# Nanobody changes at the interface with Cx9C motif-containing protein 4

The target is the mitochondrial Cx9C motif-containing protein 4 from Helotiales.

Target sequence, possibly a single domain: MLKRQRIQACLGKNSYQESKCQAQIDALYECCNSFYARNGDEAKSVCCPQASLLRLKMKQRAEESSKR

Starting nanobody, numbered sequentially along the chain: QVQLVESGGGLVQAGGSLRLSCAASGNTSGILGMGWYRQTPGSQRELVATIDFIGGVIAGNTNYVDSVKGRFTISGDNAKNTVYLQMSSLKPEDTAVYYCNLAYDKDGLFTIRHYWGQGTQVTVSS

Predicted structure:
């Protein structure tokens, strides 16, 4: 919720380039990952995508960062 | 899928005004923002103005490059999913091809795809 607002603010200032807002995006991912760890993968939140999609994206971002 | 239809542009004397339009169609729920960029030959596209979308609708903050502040206004019409760039007090330095851009969150995780219009020429004669 607040994490999404912070991402939107960062993107608006940076021409919606996700690469310039990675820290804010990762903070959302960690928040949603913790939500599912506490509540189970079937829990619902308006701010979090499906748990499996979230984990796939987190893995992909970690792999991309390590290749730099 | 999102499509852009842009219009406006043309030739105008210095000090004059033009309004550019860019209509978005398709699934608009993932739109994060729309904006206008401009480019002269041999240069990269530069930001002109953006307007944020909140919950798929035009409602957020605007941002402008310093060189157009006070002269250009970005606005929108949610009934038409259309963004406008009102250009006033035009200068020869504003001469460029103007491109509409739409930033779309394709997965709710900020995997962002940019859609671009075909561009419209704006020419400001001295």
């Amino acid at each position: 919720m607040l994490k999404r607002q912070r991402i939107q603010a960062c993107l608006g200032k940076n021409s919606y380039q996700e690469s310039k807002c990675q820290a804010q995006i990762d903070a959302l991912y960690e928040c949603c990952n913790s939500f599912y760890a506490r509540n189970g993968d079937e829990a619902k939140s308006v701010c979090c995508p499906q748990a499996s999609l979230l984990r796939l994206k987190m893995k992909q971002r970690a792999e991309e960062s390590s290749k730099r | 899928q999102v499509q852009l239809v842009e219009s406006g542009g043309g030739l105008v004397q210095a000090g004059g005004s033009l309004r550019l339009s860019c209509a978005a169609s398709g699934n608009t729920s993932g739109i994060l923002g729309m904006g206008w960029y401009r480019q002269t030959p041999g240069s990269q596209r530069e930001l002109v103005a953006t307007i944020d979308f909140i919950g798929g609708v035009i409602a957020g903050n605007t941002n402008y490059v310093d060189s157009v502040k006070g002269r250009f206004t970005i606005s929108g019409d949610n009934a038409k999913n259309t963004v406008y760039l009102q250009m006033s007090s035009l200068k020869p330095e504003d001469t460029a091809v103007y491109y509409c851009n739409l930033a779309y969150d394709k997965d709710g995780l900020f995997t962002i795809r940019h859609y671009w219009g075909q561009g419209t020429q704006v020419t400001v004669s001295s």

All structures and binding outcomes here are computed rather than measured, and they may be mistaken.

## Trial 1: F110Y

The change F110Y, in the binder's CDR3, is expected to help. The original phenylalanine lies against target R4 and a hydrophobic patch formed by I7, L11, I25 and L28. Tyrosine preserves the contacts with that patch and makes a hydrogen bond to R4. Its advantage probably comes from adding a polar tip to a ring that already fits. Y110 is carried forward.

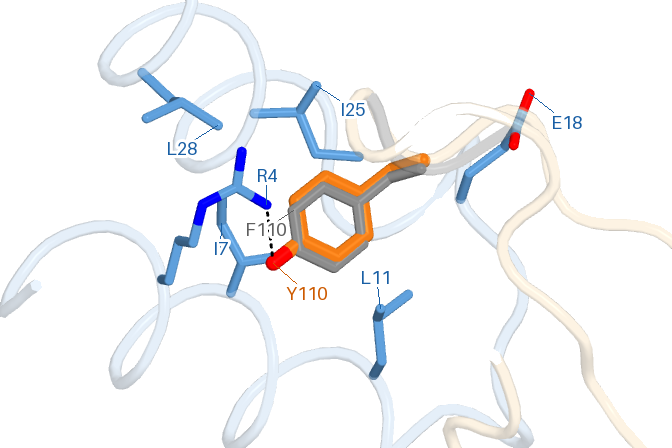
F110Y among target R4, I7, L11, I25 and L28, with the old side chain gray, the new one orange and target residues blue. Dashes in these pictures mark polar contacts in a single prediction; the text counts only contacts that most of the models share.

## Trial 2: G33A + L109Y

With G33A in CDR1 and L109Y in CDR3, predicted binding is weaker than for the best design so far. Alanine rests against target Y16, which glycine only grazes. Tyrosine retains leucine's contacts with target Y29, P49, L53, L54 and K57, reaches C32 and C48, and hydrogen-bonds to the P49 backbone. Despite these gains, binder I51 loses its backbone hydrogen bond to target Y16. The added methyl group may disturb the fit around Y16, although the pair leaves the cause uncertain. Neither change is kept.

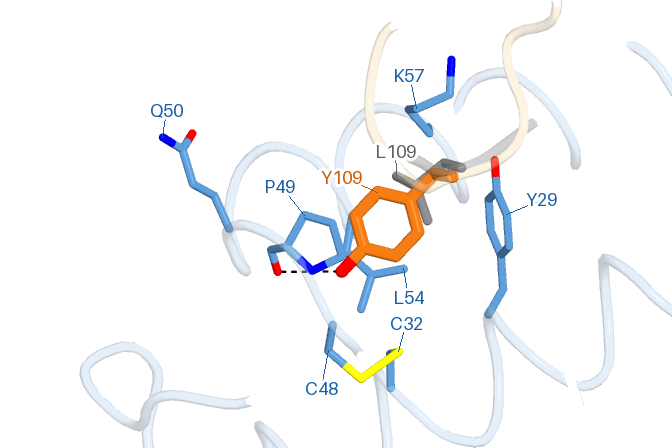
L109Y beside target Y29, C32, C48, P49, L54 and K57.

## Trial 3: T111Q + H114I

The CDR3 changes T111Q + H114I make the modelled interaction weaker. Threonine's hydrogen bond to target K57 gives way to simple packing by glutamine. Histidine lies against target Y16 and bonds to its backbone, whereas isoleucine hardly reaches it, and binder Y37 also loses contact with target S15. Each position gives up a hydrogen bond, so either could account for the result. The pair is set aside.

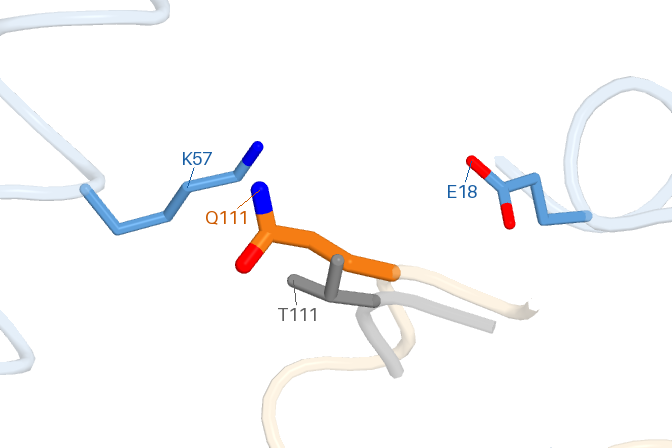
T111Q with target E18 and K57.

## Trial 4: I112Y

Introducing I112Y into CDR3 is expected to hurt greatly. Isoleucine sits against target L11 and E18, and its backbone hydrogen-bonds to E18. The tyrosine variant cannot be placed reliably, so its contacts are unknown. One possibility is that the large, rigid ring does not fit the space available, and I112 stays.

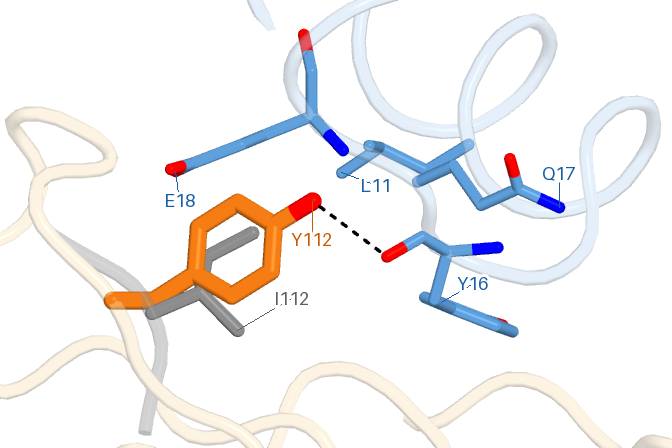
I112Y near target L11, Y16, Q17 and E18.

## Trial 5: L109N + Y110F

When CDR3 carries L109N + Y110F, the modelled interaction gets much weaker. Asparagine keeps the backbone hydrogen bond to target Y29 and still touches P49 and L53, but lacks leucine's packing against Y29, L54 and K57. Phenylalanine undoes the first trial, removing the hydrogen bond to target R4. That reversal should explain part of the decline, and the remainder suggests that a small polar side chain is poorly suited to the largely nonpolar surface around binder position 109. Both changes are discarded.

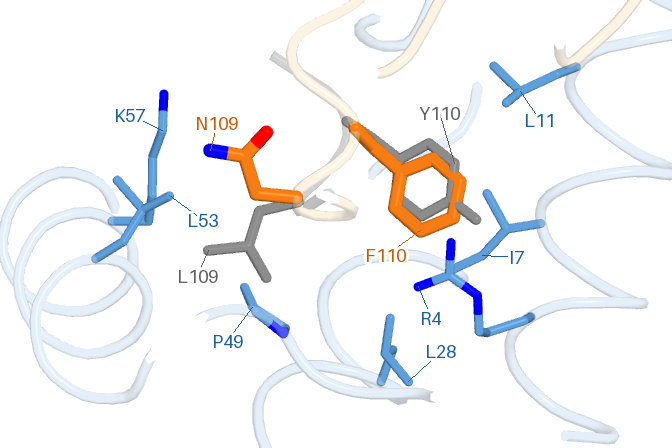
L109N + Y110F with target R4, I7, L11, L28, P49, L53 and K57.

## Trial 6: D107I + Y110I

D107I + Y110I, also in CDR3, leaves predicted binding far weaker. Binder position 107 is only marginally in contact with either side chain. At 110, isoleucine still meets target I7 and I25 but loses L11, L28 and the hydrogen bond to R4. Its neighbours loosen too: binder L109 stops packing against target Y29 and L54, and binder I112 against target L11. The aromatic ring may therefore help seat the whole loop, though a contribution from D107I cannot be excluded. The pair is not retained.

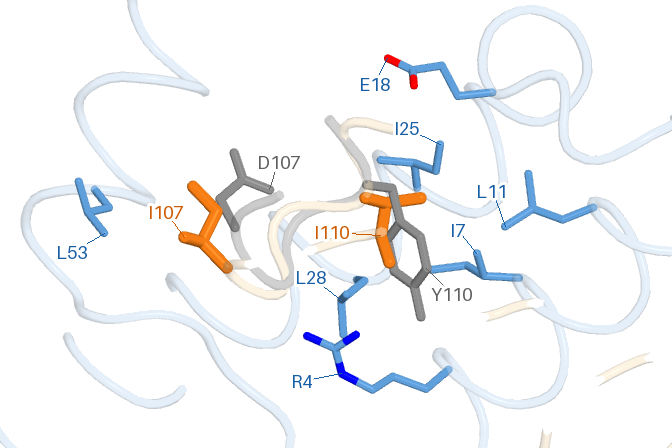
D107I + Y110I with target R4, I7, L11, I25, L28 and L53.

## Trial 7: L32I + T50I

Pairing L32I in CDR1 with T50I in CDR2 is expected to hurt. Both positions touch target Y16 before and after, and the backbone of binder residue 32 remains bonded to target Q8. The only contact lost lies elsewhere, between binder Y37 and target S15, so the contacts offer little explanation. The best design so far is unchanged.

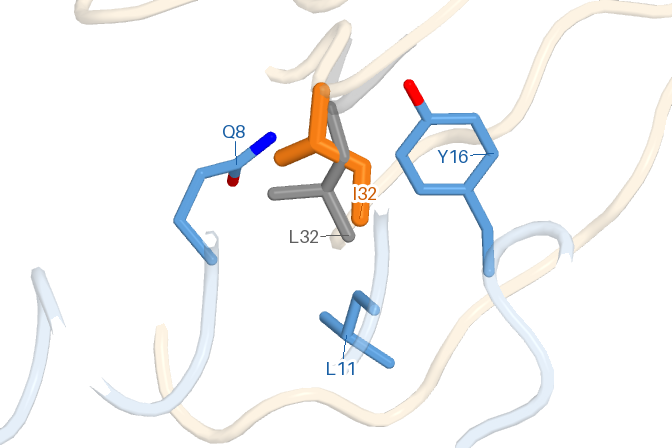
L32I next to target Q8, L11 and Y16.

## Trial 8: L32I + G33N

With L32I + G33N in CDR1, predicted binding is much weaker. Isoleucine again preserves leucine's contacts, while asparagine adds packing and a hydrogen bond to target Y16. Binder D107 also gains a salt bridge to target K57. However, Y16 loses its contact with binder T50 and its bond to the binder I51 backbone, and binder Y37 parts from target S15. A side chain at position 33 seems to compete with the existing arrangement around Y16, and both changes are dropped.

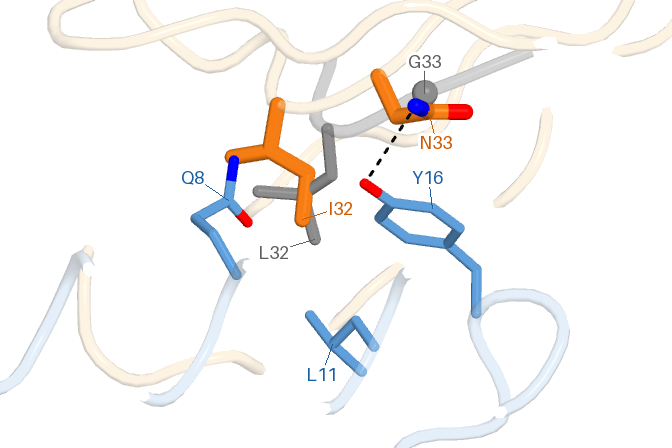
L32I + G33N beside target Q8, L11 and Y16.

## Trial 9: D52Y

The single CDR2 change D52Y makes the modelled interaction far weaker. Aspartate hydrogen-bonds to target Y16, whereas tyrosine leans against target Q8 instead. The backbone bond from binder I51 to Y16 also disappears, and a new bond from binder T50 to the target G12 backbone evidently does not compensate. The short carboxylate appears to suit Y16 in a way that a bulky ring cannot, so D52 remains.

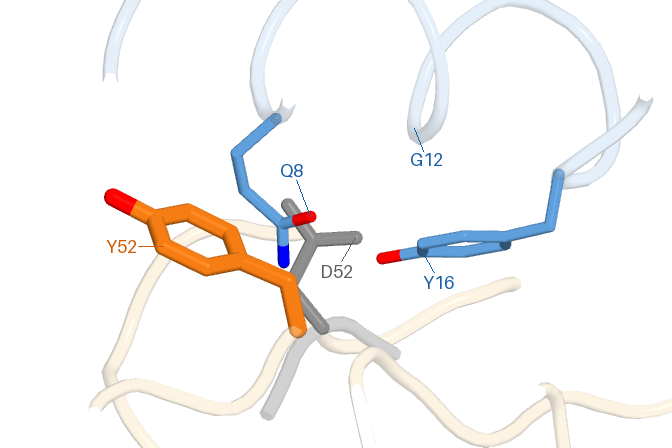
D52Y with target Q8, G12 and Y16.

## Trial 10: L109Y + I112M

Combining L109Y with I112M in CDR3 makes the modelled interaction stronger. Tyrosine keeps all of leucine's contacts, extends to target C32 and hydrogen-bonds to the target P49 backbone. Methionine stays against target E18 but gives up the backbone bond to it, along with isoleucine's contact with L11. The contacts point to tyrosine as the likelier source of the gain, which would also implicate G33A in trial 2, but no variant tests L109Y alone. Both changes enter the best design so far.

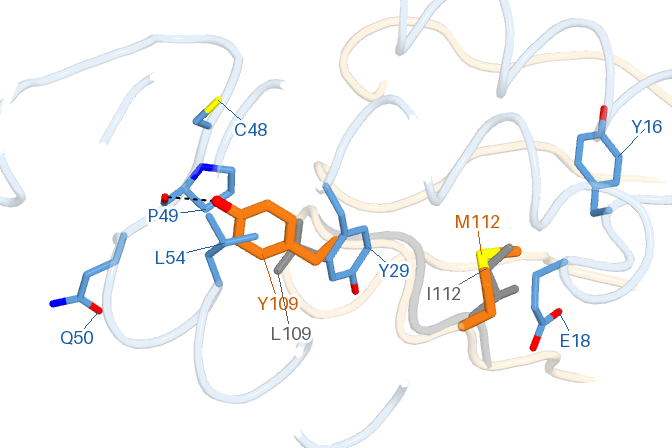
L109Y + I112M with target Y16, E18, Y29, C48, P49 and L54.

## Trial 11: L32V + T111E

For L32V in CDR1 together with T111E in CDR3, predicted binding is weaker. Valine maintains the backbone bond to target Q8 and picks up contact with Y16, while glutamate replaces threonine's hydrogen bond to target K57 with a salt bridge. Nearby, binder Y109 leaves target C32 and switches its hydrogen bond from the backbone of P49 to that of Q50. This shift may outweigh the new charge pair and some added packing elsewhere in the loop. Neither change is adopted.

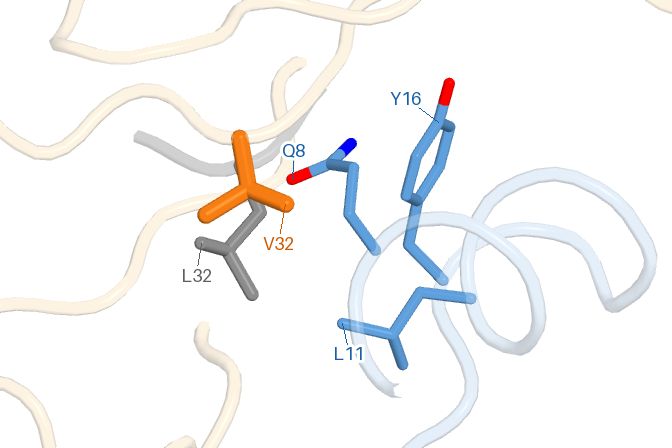
L32V near target Q8, L11 and Y16.

## Trial 12: G108D

G108D, in CDR3, is expected to hurt. Aspartate retains glycine's backbone hydrogen bond to target R4 and adds a salt bridge with it. Binder Y109 is rearranged, however, gaining contact with target R4 and C48 while losing its packing against Y29 and C32 and its bond to P49. Glycine allows backbone shapes that other residues adopt less readily, and this freedom may position the adjacent ring. G108 is retained.

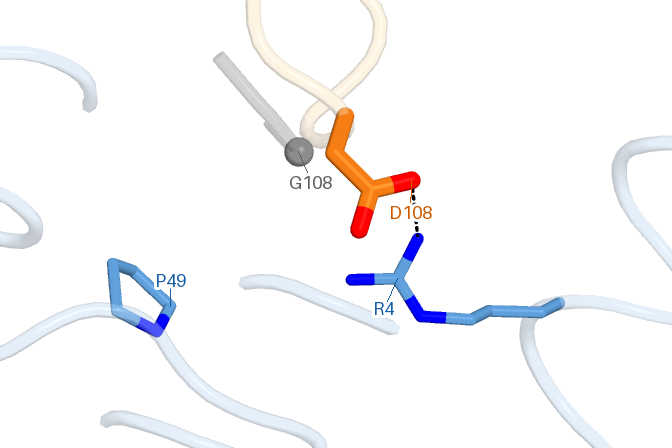
G108D with target R4 and P49.

## Trial 13: G33Y + D107W

With G33Y in CDR1 and D107W in CDR3, the modelled interaction gets much weaker. In the best design so far, binder G33 just brushes target Y16 and binder D107 forms a salt bridge with target K57. No dependable placement emerges for the variant. Crowding near Y16 and removal of the negative charge are both plausible causes, but they cannot be separated, and the pair is rejected.

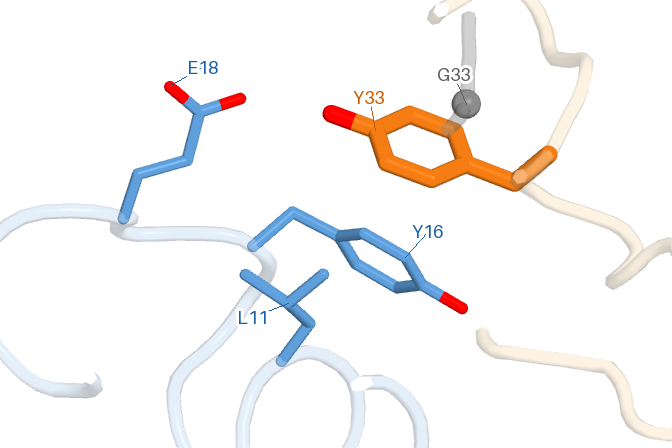
G33Y near target L11, Y16 and E18.

## Trial 14: F53W + A103S

After F53W in CDR2 and A103S in CDR3, predicted binding is stronger. Tryptophan, like phenylalanine, only skims target Q8, and serine lies against target Y16 as alanine does. Binder H114 even loses its hydrogen bond to the Y16 backbone. The contacts do not explain the improvement or show which change is responsible. The two are carried forward together.

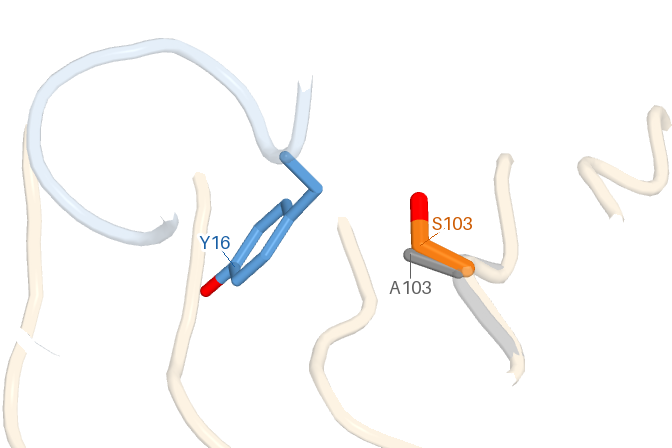
A103S beside target Y16.

## Trial 15: L32V + Y109G

The combination of L32V in CDR1 and Y109G in CDR3 is expected to hurt severely. The variant's position on the target is too uncertain to assign contacts. Glycine removes the entire side chain that spans target Y29, C32, P49, L53, L54 and K57, which probably matters more than shortening binder L32, although L32V also appears in the unfavorable pair of trial 11. The binder keeps L32 and Y109.

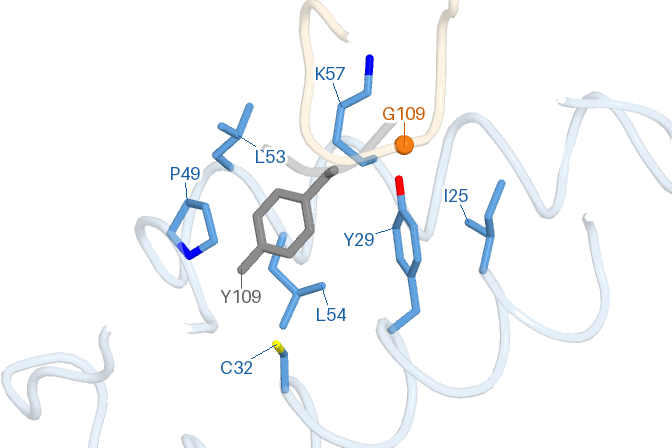
Y109G, laid onto the earlier design's pose, with target Y29, C32, P49, L53, L54 and K57.

## Trial 16: G33A + Y109L

G33A in CDR1 with Y109L in CDR3 gives weaker predicted binding. Returning to leucine forfeits the contact with target C32 and the bond to the P49 backbone. Alanine again meets target Y16, and again the backbone bond from binder I51 to Y16 is lost. Binder T50 and I54 also lose contact with target Y16 and Q8, respectively. Both changes may contribute, and neither is kept.

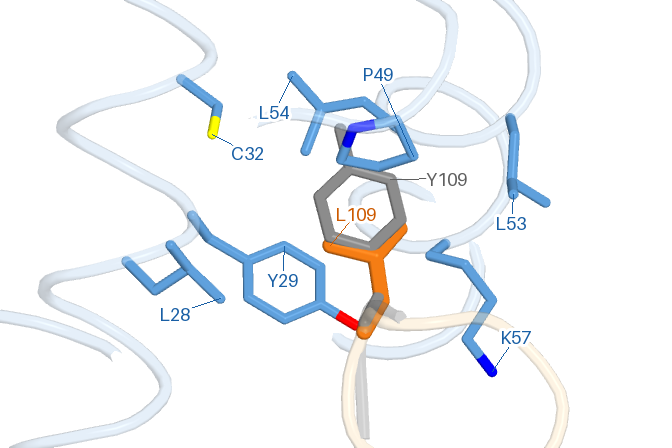
Y109L among target L28, Y29, C32, P49, L53, L54 and K57.

## The resulting design: F53W + A103S + L109Y + F110Y + I112M

The best design overall is that of trial 14, and its predicted binding is much stronger than that of the starting nanobody.

Final sequence: QVQLVESGGGLVQAGGSLRLSCAASGNTSGILGMGWYRQTPGSQRELVATIDWIGGVIAGNTNYVDSVKGRFTISGDNAKNTVYLQMSSLKPEDTAVYYCNLSYDKDGYYTMRHYWGQGTQVTVSS

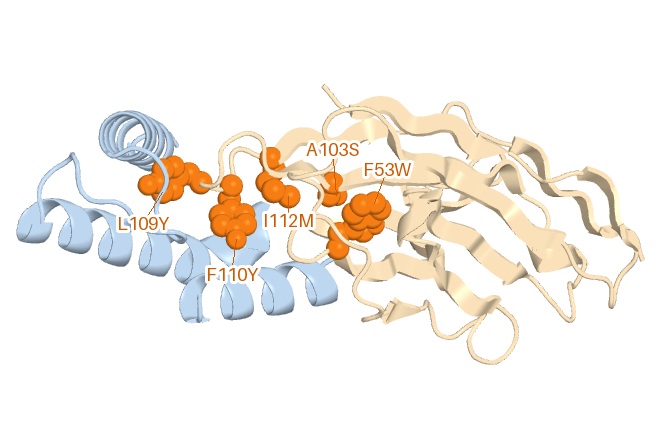
The whole final complex, with the target pale blue, the binder pale orange and side chains that differ from the start as orange spheres.

Against this target, the predictions favor adjacent tyrosines in CDR3, each combining broad packing with a hydrogen bond. Binder Y109 covers the target surface around Y29, P49 and L53, while binder Y110 covers target I7, L11, I25 and L28 and bonds to R4. Around them, the favored binder residues are a flexible G108, the short polar D107 and T111 facing target K57, and a nonaromatic hydrophobic residue, methionine or isoleucine, at 112.

The other centre of the modelled interface is target Y16, which is hydrogen-bonded by binder D52 and the I51 backbone and flanked by binder T50, S103 and H114. Here the predictions favor aspartate at 52 and glycine at 33, although replacements for the glycine are only tested in pairs. Binder W53 and S103 are likewise supported only together.

The predictions argue against smaller side chains at binder positions 109 and 110, and against bulky rings at 33, 52 and 112. They also disfavor new contacts, even salt bridges, that come at the cost of shifting binder Y109 or unsettling the CDR2 hydrogen bonds to target Y16.